The target is a transcriptional regulator from Alphaproteobacteria, or possibly one domain of it. The site is a mostly helical surface near its N-terminus, together with a loop near its C-terminus.

Target sequence: MTLTCQFEPTVKARADRDPEFRRALVAEAVNSFVEGDIATMKTLLRDYINATDGFDAVAGTLGKSSKSLMRSLGPKGNPQLDTLAPLMAYAARRERIGGFTVVAAG

The starting binder is a nanobody: QVQLQESGGGLVQPGGSLRLSCAASGSTISGKVMGWYRQAPGKQREPVAISASGGGGLYAEPVKGRFTISRDNAQNKVYLQMNSLKPEDTAVYYCWLFDLRILESSWGQGTQVTVSS

Predicted structure:
């Protein structure tokens, strides 16, 4: 089943108090990217951004406009690597994790 | 109601290795995010390694290159291979599971790792 983490006030309040939730979002976003599931990746990254600093602040950190970032992560968006790489690096840094390692499927 | 039980902790000299194991019961780990956290005396619990549901691993900077998380979905276990251990790695290590479908964490009881010269 696809993760149905739609952003609601309850989800943001949970994310503010629960760094484990945020770390799970980042881990699954990276995994979805590696598996080529771009639709899920975009959903998880939008949820992460909304659960943390919001699009204005995150886009500013990335040197991008908020509108451009929203569009690229929207349902029809096709985000480029110059957007995805710094966004994933930003999230990994914020959550104090990184260094993704691909493991062989058992 | 997942139950997590860690094992494999102990006393080891600097530069040594340990392999932690976490057995899960009450639910499958398949489809779940798994990980290891640690807590040194007087410090907050911090992430060490996190395995996405597809099996890839993300690591905290102090352990990158030295620790490896892996999972065995068939045996319902997750592992942490710890190499080149340092005194700074001394902590209680906790197995962790997060279920994104129901937004709940589960924690093991912890296993002590002590790295002493």
């Amino acid at each position: 089943m696809t993760l149905t983490c739609q952003f609601e006030p309850t989800v943001k309040a949970r994310a503010d108090r629960d760094p484990e939730f945020r770390r799970a979002l980042v881990a699954e976003a990276v995994n979805s990217f590696v598996e080529g599931d771009i639709a899920t990746m975009k959903t998880l990254l939008r949820d992460y951004i909304n659960a943390t600093d919001g699009f204005d602040a995150v886009a500013g950190t990335l040197g991008k406009s908020s509108k451009s970032l929203m569009r690229s992560l929207g349902p029809k968006g096709n985000p480029q690597l110059d957007t995805l790489a710094p966004l994933m690096a930003y999230a990994a840094r914020r959550e104090r994790i990184g260094g993704f390692t691909v493991v062989a499927a058992g | 109601q997942v139950q997590l039980q860690e094992s494999g902790g102990g006393l080891v000299q600097p530069g040594g290795s340990l392999r932690l194991s976490c057995a899960a019961s009450g639910s499958t780990i398949s489809g779940k995010v798994m990980g290891w956290y640690r807590q040194a005396p007087g410090k907050q619990r911090e992430p060490v390694a996190i395995s996405a549901s597809g099996g890839g691993g993300l690591y905290a900077e102090p352990v990158k290159g030295r620790f490896t998380i892996s999972r065995d979905n068939a045996q319902n276990k997750v592992y942490l291979q710890m190499n080149s251990l340092k005194p700074e790695d001394t902590a209680v290590y906790y197995c962790w599971l997060f279920d994104l479908r129901i937004l709940e964490s589960s924690w093991g009881q912890g296993t002590q790792v002590t790295v002493s010269s």

All structures and outcomes here are predictions from a structural model, plausible but untested by experiment. Residues are numbered sequentially along each chain, not by an antibody scheme. Each step mutates the parent sequence, meaning the best design so far.

## Step 1: positions 57 and 58

In the binder's CDR2, G57 makes a backbone hydrogen bond with target T101, and L58 rests against target A27, I97, G98 and F100. What does G57A/L58M do?

The calculation favors the pair, which becomes the parent sequence. A57 keeps the backbone bond, and M58 adds target V30 to leucine's contacts. Flexible methionine may fit this hydrophobic patch better, though neither mutation is tested alone.

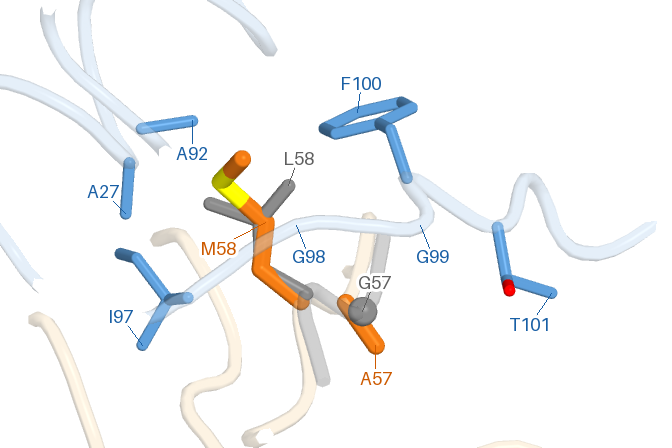
G57A/L58M near target A27, I97, F100 and T101, with old side chains gray, new ones orange and target residues blue. These views use one predicted model apiece and draw its polar contacts as dashes; the description keeps to bonds found in a majority of the models.

## Step 2: position 100

L100, in CDR3, lies against target F21, A24, L25 and E28. How does an aromatic ring, L100F, fare here?

The calculation is essentially indifferent, so leucine stays. F100 touches A24, L25 and E28 but loses F21, suggesting that the patch tolerates a larger hydrophobic group without rewarding it.

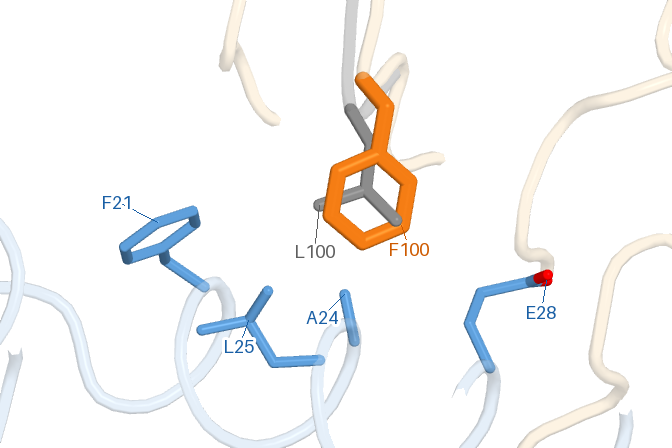
L100F beside target F21, A24, L25 and E28.

## Step 3: positions 52 and 98

Binder A52 sits against target A27, E28 and N31, while binder F98 covers target E20, F21 and A24. What follows from A52N/F98D?

This pair is strongly disfavored, and the model cannot place the binder with confidence. Asparagine may crowd the helix, and aspartate would bring negative charge to a largely nonpolar patch beside E20. Either could be responsible.

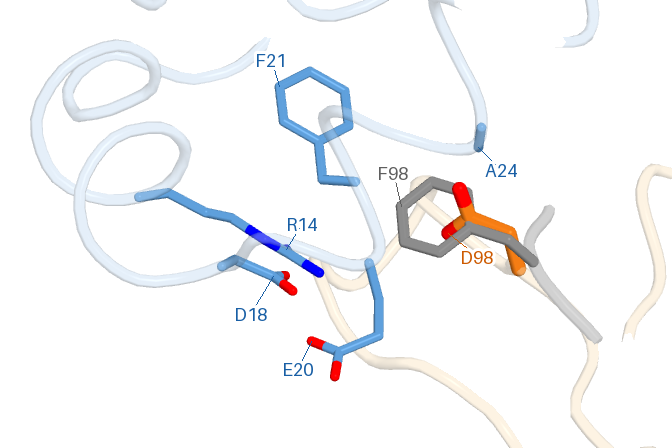
F98D, with the variant laid onto the earlier design's pose, near target E20, F21 and A24.

## Step 4: positions 52 and 100

With binder A52 facing target A27, E28 and N31, and binder L100 on the patch around target F21 and L25, what should we expect of A52Y/L100S?

The calculation disfavors it heavily, and no reliable binding arrangement emerges. Tyrosine may be too bulky and serine too small and polar, but their effects cannot be separated.

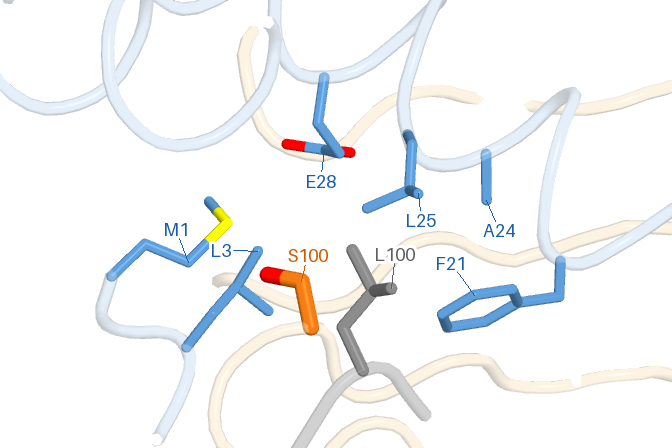
L100S near target F21, A24, L25 and E28.

## Step 5: position 59

Binder Y59 hydrogen-bonds to target G98, backbone to backbone. What happens with Y59M?

It is neither favored nor disfavored, and the parent sequence stands. M59 keeps the bond, and neighboring M58 picks up target V26. The main chain probably matters more here than the ring.

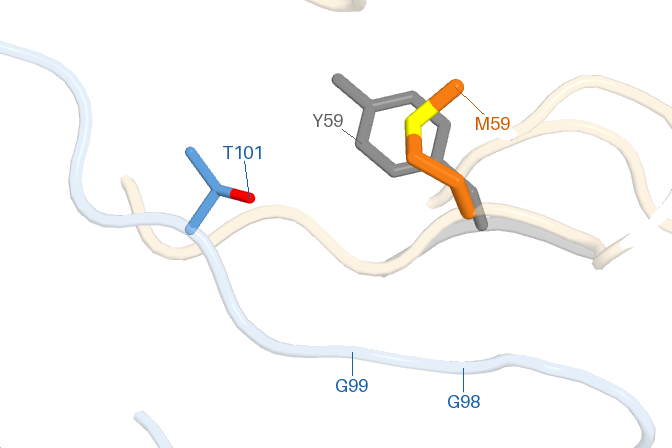
Y59M beside target G98, G99 and T101.

## Step 6: positions 103 and 105

In CDR3, L103 touches target F21 and makes a backbone hydrogen bond to target R14, while S105 only grazes target R14 and E20. How is L103Y/S105K received?

The calculation favors it, and both mutations are carried forward. Y103 lies against target V11, A15 and F21, hydrogen-bonding to D18 and the backbone of A15. K105 forms salt bridges with target D18 and E20. Both the broader ring and the complementary charge plausibly contribute.

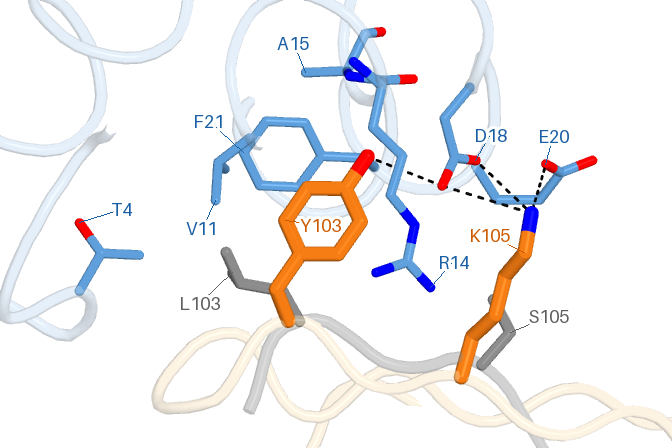
L103Y/S105K among target V11, A15, D18, E20 and F21.

## Step 7: positions 57 and 59

Binder A57 and Y59 pair with the backbone of target T101 and G98, respectively. Where does A57G/Y59F lead?

It leads to a favored design, the new parent sequence. Both pairings persist, and the restored glycine adds another backbone hydrogen bond to T101. In the binder's framework, R45 reaches target P19, while Y37 loses its bond to target R23 and W107 leaves target E20. Glycine's flexibility may help the backbones meet, though F59 could share the credit.

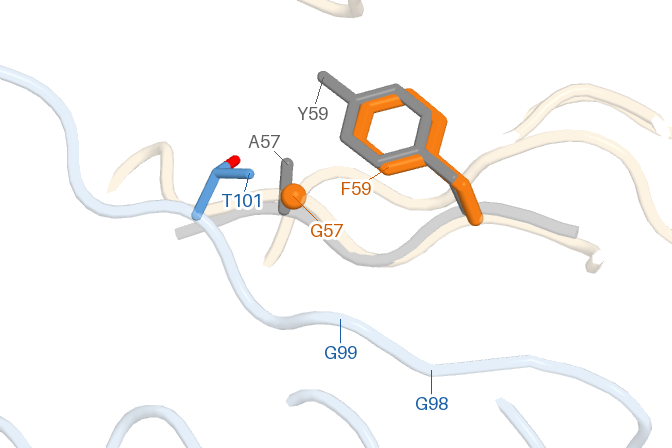
A57G/Y59F beside target G98, G99 and T101.

## Step 8: position 98

Binder F98 now contacts target F21 and A24. What comes of shrinking it with F98V?

Valine is favored by the calculation and joins the parent sequence. It keeps both contacts. Elsewhere, binder R45 gains a salt bridge with target D18, and binder Y103 reaches target K12 but gives up a backbone bond to R14. A smaller hydrophobic group may let its neighbors settle more comfortably.

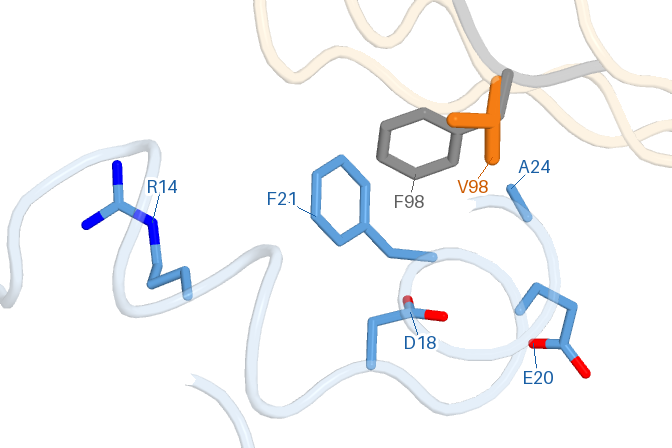
F98V near target E20, F21 and A24.

## Step 9: position 52

Binder A52 nestles against target A27 and N31. What does leucine do there, in A52L?

The calculation strongly disfavors it. Despite its size, L52 only brushes target A27, V30 and N31. Binder V33 loses contact with target E28, and backbone bonds from binder S53 and G57 disappear, although others form nearby. Leucine probably pushes CDR2 out of place, and crowding would also fit the earlier asparagine and tyrosine variants.

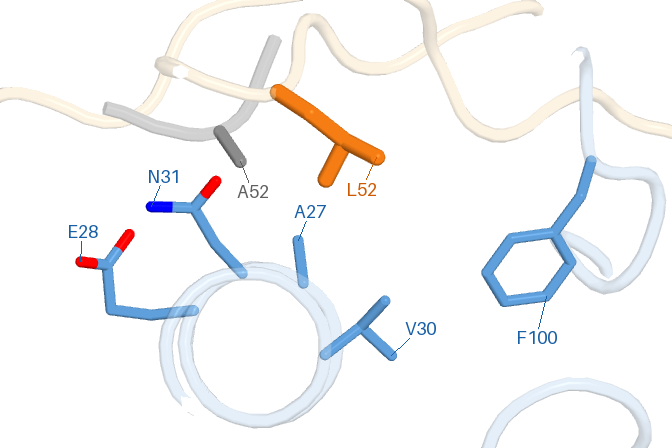
A52L facing target A27, E28, V30 and N31.

## Step 10: position 59

Binder F59 holds the backbone pairing with target G98. How does F59I compare?

Isoleucine is disfavored. It loses that pairing and merely skims the target loop, while binder G57 loses one bond to target T101. Tyrosine, methionine and phenylalanine all kept the pairing, so branching next to the backbone may be the difficulty.

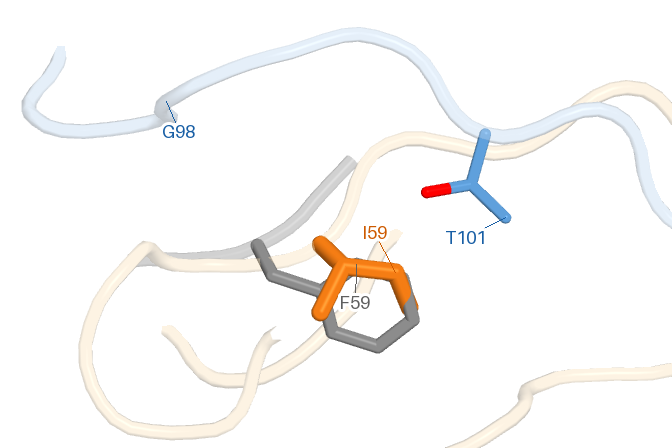
F59I near target G98 and T101.

## Step 11: positions 50 and 54

In CDR2, I50 contacts target R23, A27 and I97, whereas G54 hardly reaches target N31, E35 and V103. What is the verdict on I50L/G54N?

The calculation disfavors the combination. N54 gains a hydrogen bond to target N31, but L50 loses I97, and binder A52 slips off N31. Isoleucine's shape may bridge helix and loop better, or asparagine may disturb CDR2.

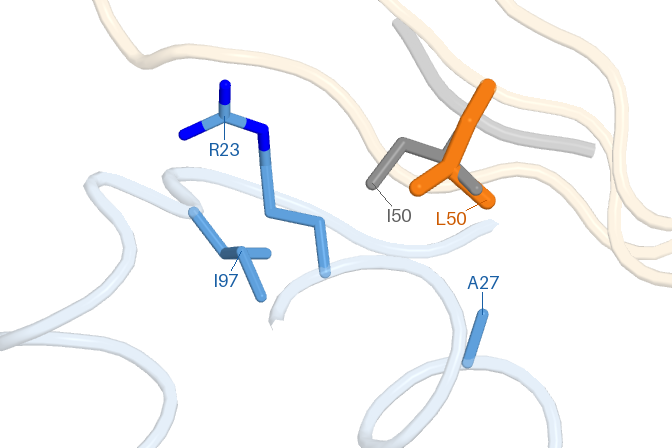
I50L beside target R23, A27 and I97.

## Step 12: positions 33 and 53

V33, in CDR1, touches target A24 and E28, and binder S53 hydrogen-bonds to E28 through both backbone and side chain. What about V33M/S53I?

This variant is disfavored by a wide margin. M33 adds target A27, but I53 touches E28 without either hydrogen bond, and binder R45 loses its salt bridge to target D18. Covering a carboxylate with a nonpolar group is probably costly, though methionine may also crowd the helix.

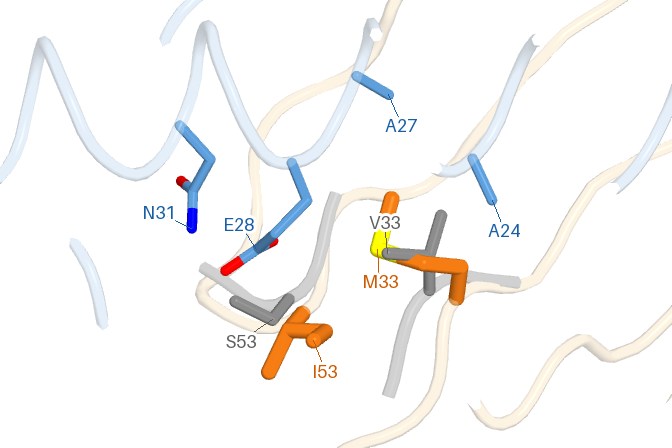
V33M/S53I near target A24, A27, E28 and N31.

## Step 13: positions 50 and 53

Binder I50 spans target R23, A27 and I97, and binder S53 bonds to target E28. How does I50Q/S53K turn out?

It is sharply disfavored, even though K53 forms a salt bridge with E28 and Q50 hydrogen-bonds to the backbone of R23. Q50 loses A27 and I97, and the bridge from binder R45 to target D18 goes too. The new polar contacts apparently cannot offset those losses, though neither mutation is isolated.

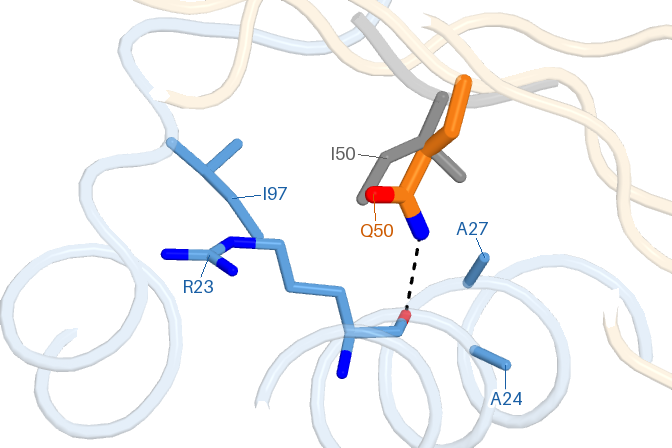
I50Q near target R23, A24, A27 and I97.

## Step 14: position 57

Binder G57 has only its backbone to offer target T101. What changes with G57Y?

The calculation disfavors tyrosine. The ring lies on target T101 and V103, but one backbone bond is lost, along with the contacts from binder R45 to target D18 and binder I50 to target A27. The added bulk may shift the whole binder.

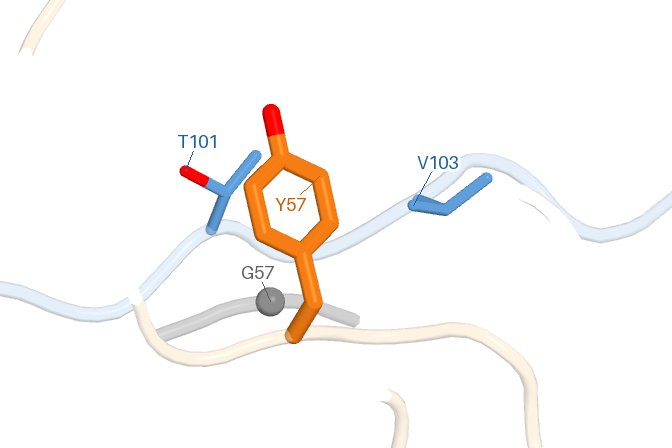
G57Y against target T101 and V103.

## Step 15: positions 53 and 103

Binder S53 hydrogen-bonds to target E28, and binder Y103 rests on target K12 and F21. What is the effect of S53H/Y103I?

The pair is disfavored. H53 preserves the E28 bonds, I103 keeps F21 while trading K12 for V11 and R14, and binder A52 loses target A27. These modest shifts do not clearly explain the outcome.

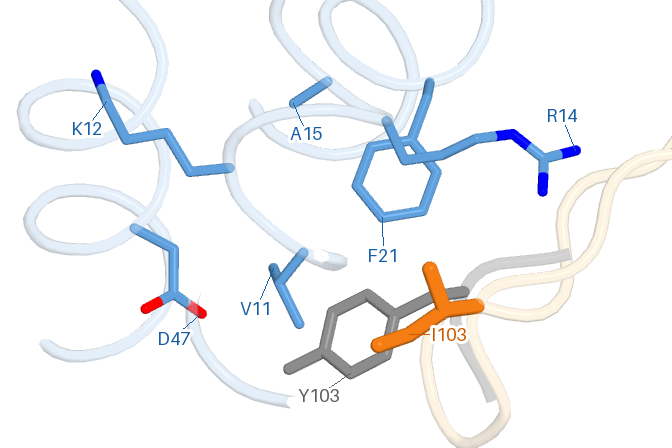
Y103I among target V11, K12, R14 and F21.

## Step 16: position 57

Binder G57 is still paired with target T101. How does a compact, branched side chain, G57V, perform?

Valine is disfavored by the calculation. It touches T101 but sacrifices one backbone bond, and binder R45 loses its salt bridges to target D18 and E20. Alanine and tyrosine also lacked that extra bond, suggesting that glycine allows the closest backbone fit.

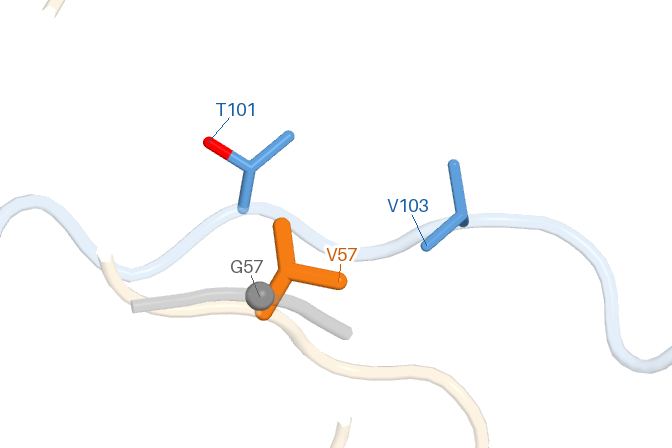
G57V beside target T101 and V103.

## What this target wants

The best design comes from step 8 and carries L58M/Y59F/F98V/L103Y/S105K. The calculation strongly favors it over the start, and its predicted interface is confident.

Final sequence: QVQLQESGGGLVQPGGSLRLSCAASGSTISGKVMGWYRQAPGKQREPVAISASGGGGMFAEPVKGRFTISRDNAQNKVYLQMNSLKPEDTAVYYCWLVDLRIYEKSWGQGTQVTVSS

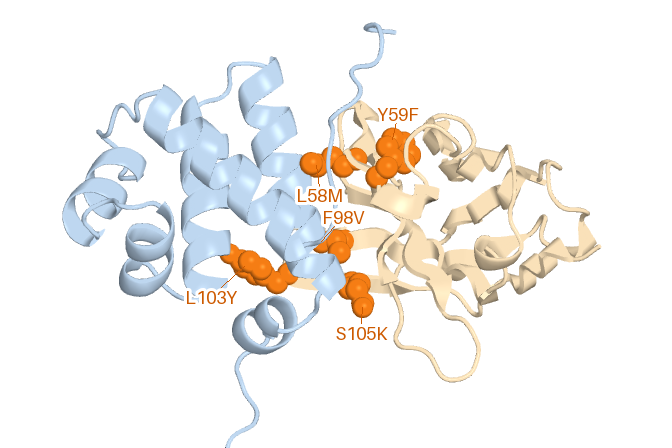
The final complex, with the target pale blue, the binder pale orange and side chains that differ from the start as orange spheres.

The predictions favor a closely fitted CDR2. Binder I50 and M58 supply hydrophobic contact with target A27 and I97, position 52 stays as small as alanine, and S53 hydrogen-bonds to target E28. Glycine at 57 and a residue such as phenylalanine at 59 pair with the target loop's backbone.

In CDR3, they favor compact valine at 98, leucine or phenylalanine at 100 and tyrosine at 103, all around target F21. Positive charge from binder K105 and R45 meets target D18 and E20. Support for positions 50, 53, 58, 103 and 105 comes only from paired mutations.

The predictions argue against bulk at 52 or 57, isoleucine at 59 and, less certainly, polar replacements at 50, 98 or 100. They do not reward a new contact that comes at the expense of the existing fit.